Scientist: The target is 1-acyl-sn-glycerol-3-phosphate acyltransferase: MSDAAHPEKPAAPSAAKAPTAEPPAPPVIPWVYRLVVDTTYLPVIFSGMHLEVHGREHVPPPGTPLVVAANHVSALDPFLVARALPPGRFLQFMAKKELFIPVIGDIIRAGGSFPVDRSGNDLGAVRTSLRILKANGTVGIFPQGTRGGHEMQGGVALIAAKGRAPILPAGVSRDGKRWIVRFGAPIPPRGGIKAITGELAEVLSTLAVPVGQRL

The starting minibinder is: MKIKNLTGKEKKRLKKAVKEFFYLFIQLFKAVFGADFDEEDKKILKPFVKAAKKFEKEILKALD

This is the structural model for those sequences.
Amino acid sequence: MSDAAHPEKPAAPSAAKAPTAEPPAPPVIPWVYRLVVDTTYLPVIFSGMHLEVHGREHVPPPGTPLVVAANHVSALDPFLVARALPPGRFLQFMAKKELFIPVIGDIIRAGGSFPVDRSGNDLGAVRTSLRILKANGTVGIFPQGTRGGHEMQGGVALIAAKGRAPILPAGVSRDGKRWIVRFGAPIPPRGGIKAITGELAEVLSTLAVPVGQRL
Amino acid sequence: MKIKNLTGKEKKRLKKAVKEFFYLFIQLFKAVFGADFDEEDKKILKPFVKAAKKFEKEILKALD
């Protein structure tokens, strides 16, 4: 008995030997998470602004893997998206490594977030994102760049496909005293990286209405 | 709360805790708002940090 021939897979690049004793996904301590989310909202309140949330019904219930992909117009946006999510959805996002100074970094880690190196492909951040998804967690990815970040959105699609997690698009915008988060329908992690990336970019441009402008 | 009944050592520990809290509180916002925010974010953050520092000073004064 012999196996039928199968399509030849493309040659994968030679992987470096995996680190031994790889740690589990970053845990979320719920009261620390809430403290960070509430504390980072204080400047919004002090300015007389408020968070307005639309499309929360699109958010899959907790206990399933989810990638949240949002545009990034303010340093507060990851924390506002975290605040907009329903109870039980703890947003664990890649935070710039400069945030991880003594004590502050410990608090950020206890809230479930993890450092990323801006210098390019950060395989550690990808691996951590996949570990969070394997634990049925919620990973936040905020593509940034002067060109709209479509190359970073390819990384979102890859993480979602490998993690077998839908992508929840979240459009962030400001309009007067409103800081607006709009959730769109989840994008399935199927159909190839290019197709997922194109759909995400289109949906985000629709959800992220510019301040003072409607399309 | 009976602040008047604190010993000198207890007042000193509380003042230190207040200073450490506000240091970390402001460092959090400095780290969040580093080089990644626009001028509109600066308009939100700067008055807020100034108010937080003023509030710290008022608490420390009340503990004297």

None of these binders has been made or tested; all structures and binding effects are predictions.

The first candidate carries F29→H, A31→E and E40→G. In the binder's first helix, F29 rests on target T39, T40 and P43, and A31 on target L99; in its second, E40 grazes target R174. Is it correct to say this outperforms the starting design, our reference?

Colleague: No, it is predicted to underperform, with no reliable placement on the target. Polar replacements may spoil nonpolar contacts, and glycine may loosen the helix.

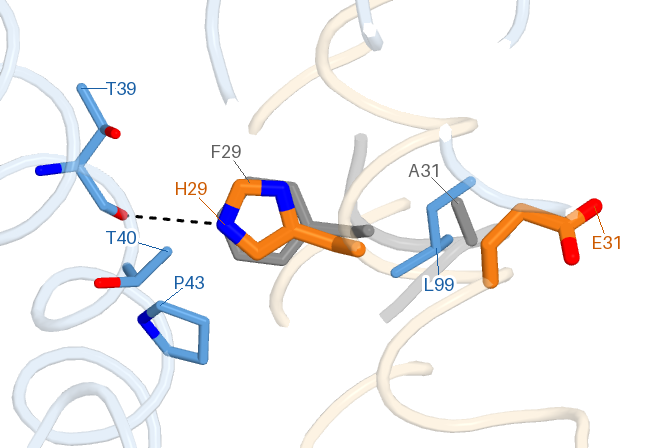
F29→H and A31→E near target T39, T40, P43 and L99, with old side chains gray, new ones orange and target residues blue. Only one of the repeated predictions is pictured each time, with dashes for its possible hydrogen bonds; the text follows the consensus of the predictions, so the two can differ.

Scientist: Next, F29→R and A31→V alter the same contacts, while P47→M changes a second-helix residue with no steady partner. Is weaker binding predicted?

Colleague: Yes, far weaker binding is predicted, and the new contacts are uncertain. Burying arginine's charge against target P43 could be costly, though no mutation is isolated.

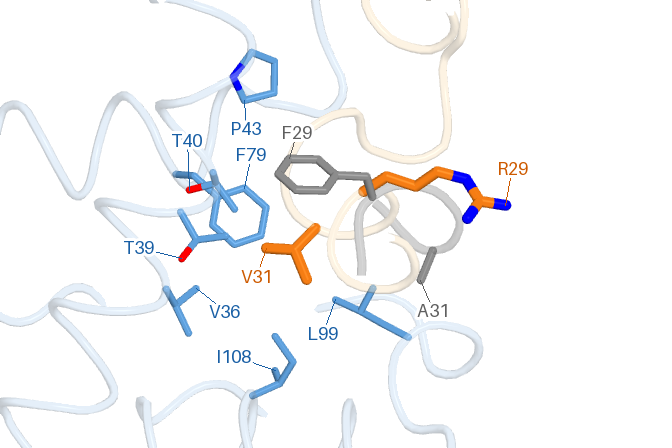
F29→R and A31→V overlaid on the reference pose, near target T39, P43 and L99.

Scientist: Sort L28→V, D36→W and F48→Y together: stronger, weaker or unchanged? Binder L28 touches target I104, loop residue D36 forms a salt bridge with target K96, and second-helix F48 lies against target L42, P43 and F46.

Colleague: Much weaker, by prediction, with no clear binding mode. Losing the charge pair, shortening the leucine and adding a hydroxyl could each contribute.

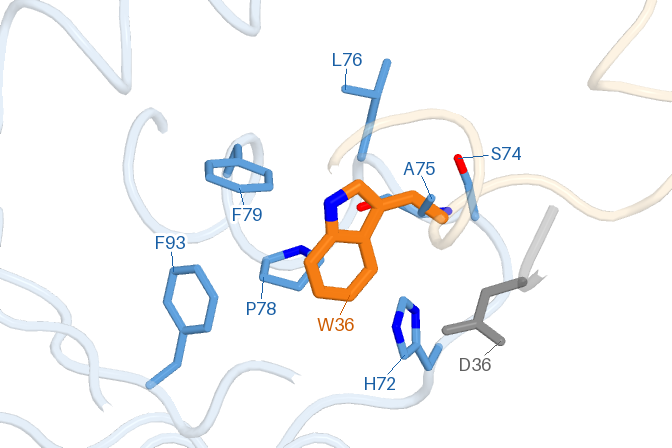
D36→W overlaid on the reference pose, near target H72, S74 and A75.

Scientist: Second-helix I44 nestles against target P43, S47 and W179. Can I44→H out-bind the reference?

Colleague: No, it is predicted to fall far short. Its placement is unresolved, but polar histidine probably suits this largely nonpolar patch poorly.

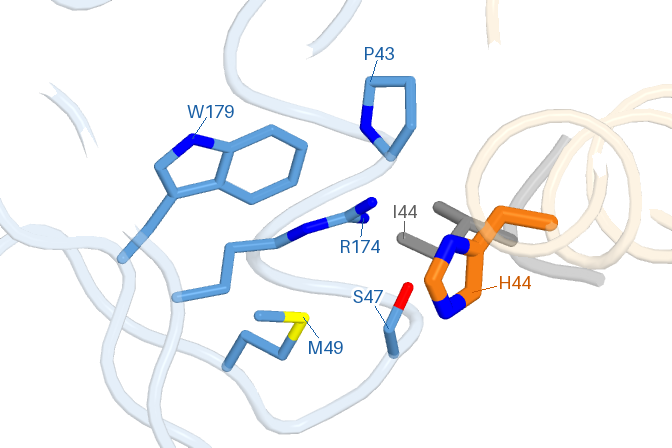
I44→H overlaid on the reference pose, near target P43, S47 and W179.

Scientist: Take L28→K, F33→W and F37→L. First-helix L28 meets target I104, binder F33 meets target A75 and L76, and loop residue F37 brushes that A75. Does this outperform the reference?

Colleague: No, it is computed to underperform badly, without a dependable pose. Lysine brings charge to a greasy contact and tryptophan may crowd its site, but their effects cannot be separated.

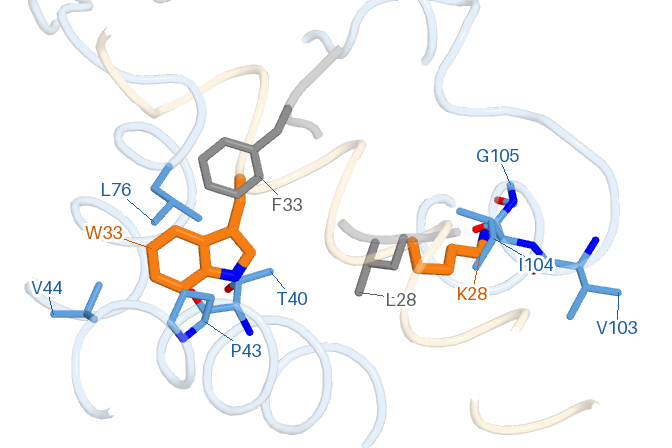
L28→K and F33→W overlaid on the reference pose, near target T40, L76 and I104.

Scientist: G34→I and A35→G change the end of the first helix, which skims target K96. They come with I44→H, at the contact with target P43, S47 and W179. Is weaker binding expected?

Colleague: Yes, much weaker binding is expected, with no trustworthy contacts. I44→H does similar harm alone, so this says little about the other mutations.

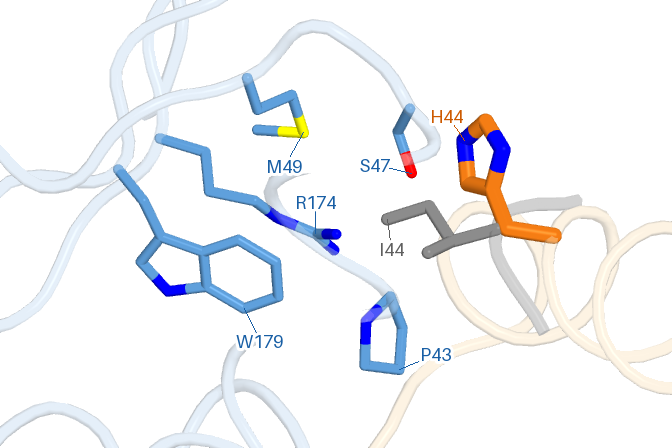
I44→H overlaid on the reference pose, beside target P43, M49 and W179.

Scientist: Where does F48→Y alone belong: stronger, weaker or unchanged? The original ring lies on target L42, P43 and F46.

Colleague: Far weaker in the predictions, with no settled pose. Tyrosine adds only a hydroxyl, which may clash or be buried without a partner. That could also explain the earlier candidate containing it.

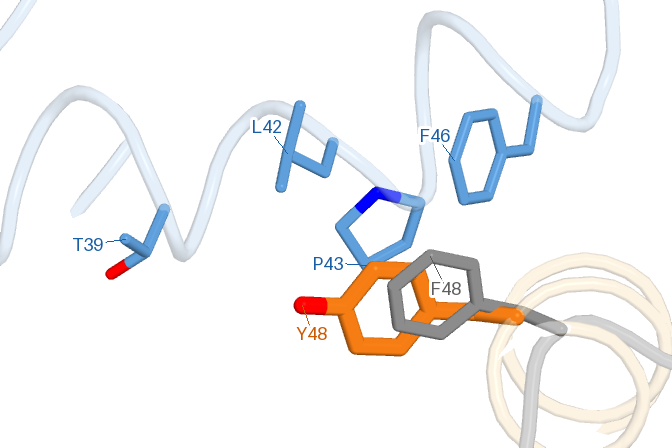
F48→Y beside target L42, P43 and F46.

Scientist: Can L28→Y, E40→Q and F48→W out-bind the reference? Binder L28 touches target I104, binder E40 just reaches target R174, and binder F48 covers that same patch.

Colleague: No, the prediction is a tie. Binder Y28 keeps target I104 and hydrogen-bonds to target T39, binder Q40 hydrogen-bonds to target R174, and W48 keeps the phenylalanine's partners. Binder D36 gains a salt bridge to target R118, but binder F25 loses target T39 and L42. Gains and losses may cancel, and the reference stays.

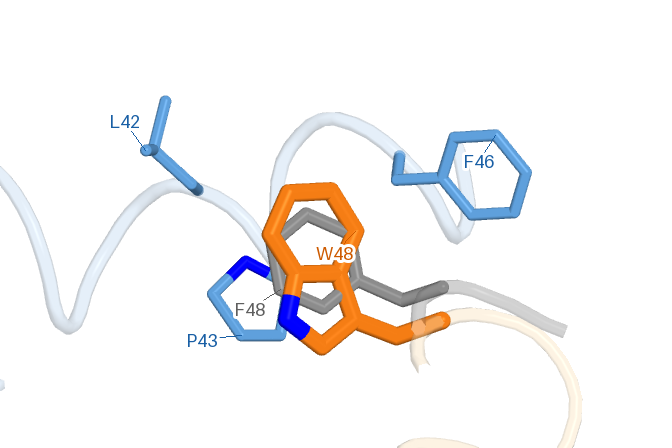
F48→W beside target L42, P43 and F46.

Scientist: I44→T changes the binder's contact with target P43, S47 and W179. Is it fair to say it outperforms the reference?

Colleague: No, it is predicted to underperform, and its position is uncertain. Threonine is branched like isoleucine but smaller and polar, so hydrophobic bulk seems to matter.

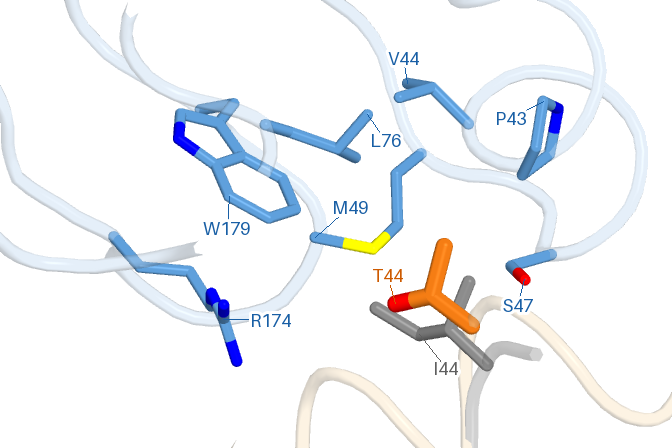
I44→T near target P43, S47 and W179.

Scientist: First-helix L24 leans on target V103 and I104. Is L24→Y expected to bind less well than the reference?

Colleague: No, it is expected to bind better, and it becomes the reference. Y24 touches only target V103, and binder D38 loses its salt bridge to target R174, so the contacts don't explain the gain.

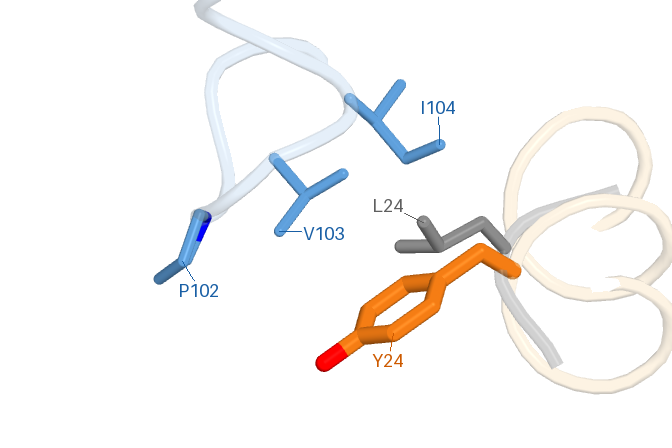
L24→Y near target P102, V103 and I104.

Scientist: How would you sort F29→L, F33→Y and F37→N together? Binder F29 touches target T39, T40 and P43, binder F33 touches target A75 and L76, and binder F37 has no lasting contact.

Colleague: As a much stronger predicted binder, so all three join Y24 in the reference. L29 retains target T39 and P43. Y33 hydrogen-bonds to the backbone of target T40 and sits against P43 and L76, while N37 stays unengaged. Binder L28 gains target I108, binder V32 gains target T40, and binder A35's backbone bonds to target K96, though binder I44 loses target W179. The smaller leucine may make room for tyrosine to satisfy its hydroxyl, but no single mutation can take the credit.

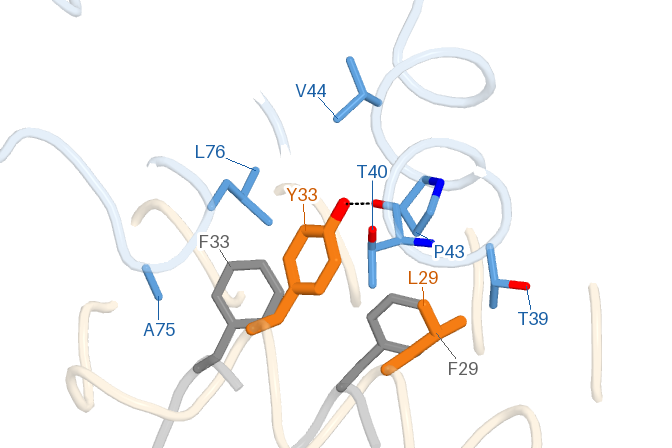
F29→L and F33→Y near target T39, T40, P43 and L76.

Scientist: Can Q27→Y, L28→V and F48→W out-bind this reference? First-helix Q27 touches target I104; its neighbor L28 spans target T39, I104 and I108; binder F48 still covers target L42, P43 and F46.

Colleague: No, predicted binding falls far short, with no convincing pose. Valine may be too short to span leucine's partners. W48 appears in an earlier tie, making it a less obvious suspect, although the background differs.

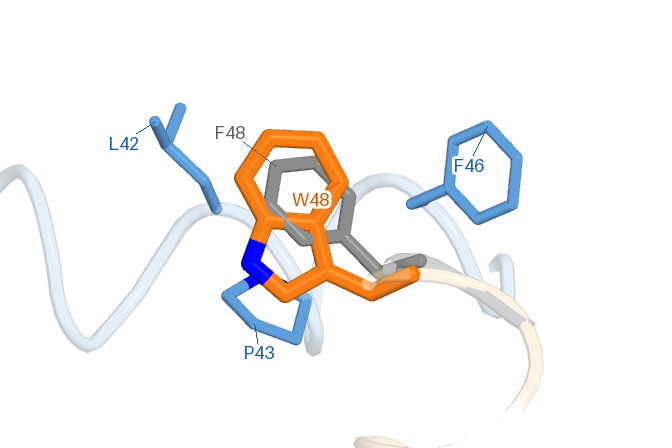
F48→W overlaid on the reference pose, beside target L42, P43 and F46.

Scientist: Consider F25→Q, V32→M and D38→W. First-helix F25 contacts target T39 and L42, binder V32 contacts target T40 and F79, and loop residue D38 grazes target V73. Does this outperform the reference?

Colleague: No, it is modelled as far worse and cannot be placed reliably. Glutamine may sacrifice nonpolar packing, or methionine or tryptophan may fit poorly.

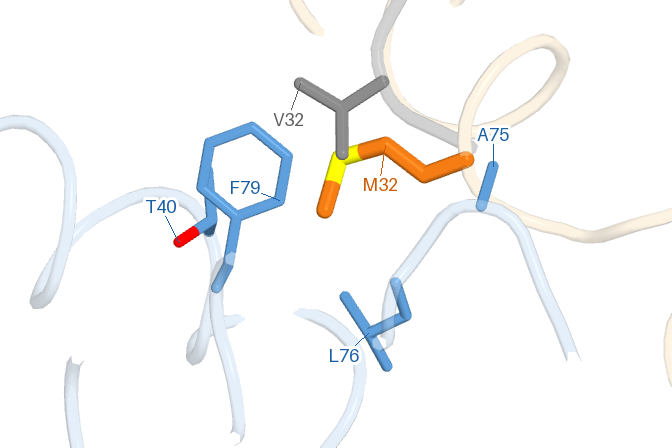
V32→M near target T40, L76 and F79.

Scientist: Binder I44 now touches target P43 and M49, and its backbone hydrogen-bonds to target S47. Would you expect I44→F to bind less well?

Colleague: No, comparable binding is expected, so isoleucine stays. The ring contacts target P43, V44, S47 and M49, without that hydrogen bond. Given histidine and threonine, nonpolar character appears more important here than exact shape.

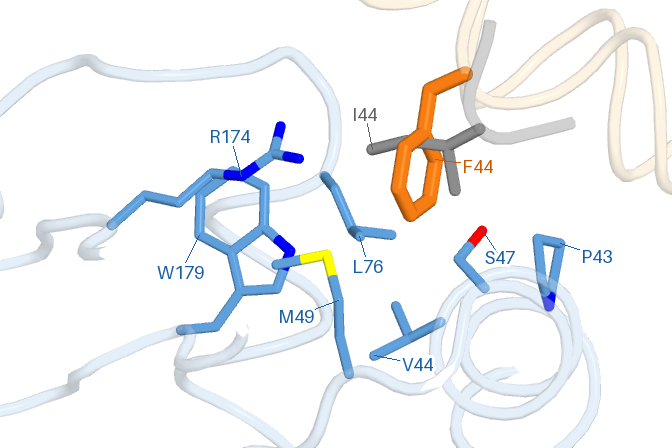
I44→F near target P43, V44, S47 and M49.

Scientist: Sort V32→I as stronger, weaker or unchanged. The valine sits against target T40 and F79.

Colleague: Essentially unchanged by prediction, so valine stays. Isoleucine keeps both partners, while binder Y33 gains packing against target T40 and binder L28 loses target T39. The extra carbon seems simply tolerated.

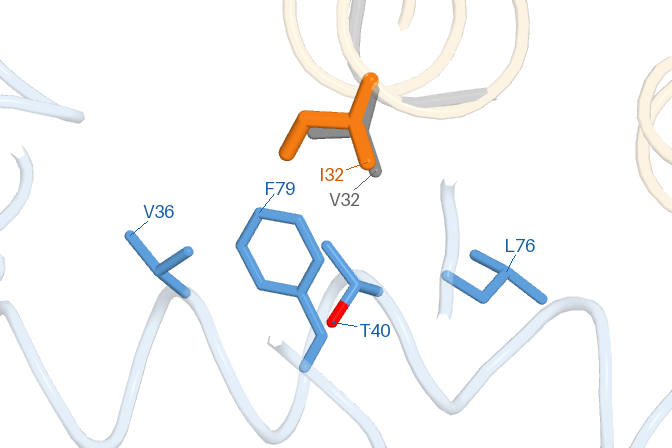
V32→I near target T40, L76 and F79.

Scientist: Binder Y33 bonds to target T40's backbone and rests on target P43 and L76. Can Y33→V out-bind the reference?

Colleague: No, it is predicted to fall far short. Valine reaches only target L76, and binder L28, A35 and I44 also lose contacts, although I44 regains target W179. Tyrosine's reach and hydrogen bond probably matter, but this mutation removes both at once.

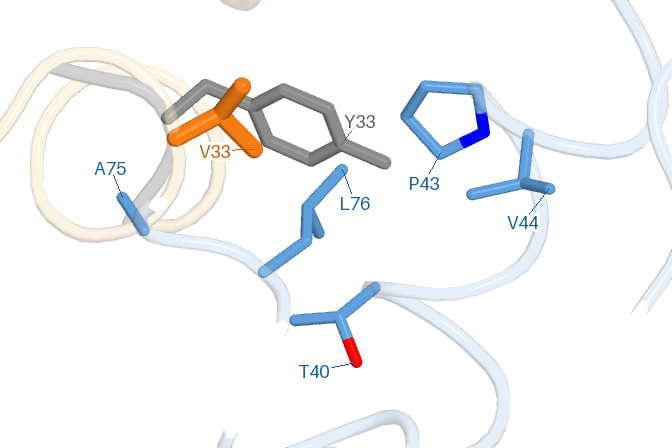
Y33→V near target T40, P43 and L76.

Scientist: Which design ranks best overall?

Colleague: The one carrying L24→Y, F29→L, F33→Y and F37→N, predicted to bind far better than the start: MKIKNLTGKEKKRLKKAVKEFFYYFIQLLKAVYGADNDEEDKKILKPFVKAAKKFEKEILKALD

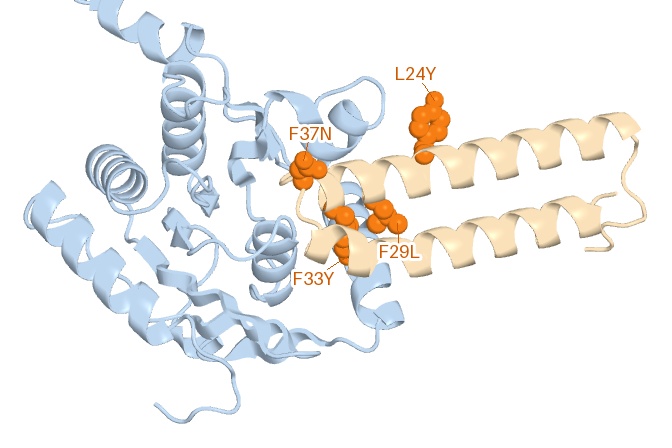
The whole final complex, with the target pale blue, the binder pale orange and side chains that differ from the start as orange spheres.

Scientist: What does this target want from a binder?

Colleague: The predictions favor a mostly nonpolar face across two helices. Binder F25, L28, L29 and V32 cover target T39, T40, L42, P43, F79, I104 and I108, with isoleucine also acceptable at binder position 32. Tyrosine is favored at 24, beside target V103, and at 33, where it reaches the target backbone. Binder position 44 takes isoleucine or phenylalanine, and 48 suits phenylalanine against target L42, P43 and F46. Binder D36 and D41 add polar links to target K96 and S74 respectively, though neither is varied alone.

The clearest things to avoid are histidine or threonine at 44, tyrosine at 48 and valine at 33. Charge at 28 or 29 and valine at 28 also look unfavorable, but appear only alongside other mutations.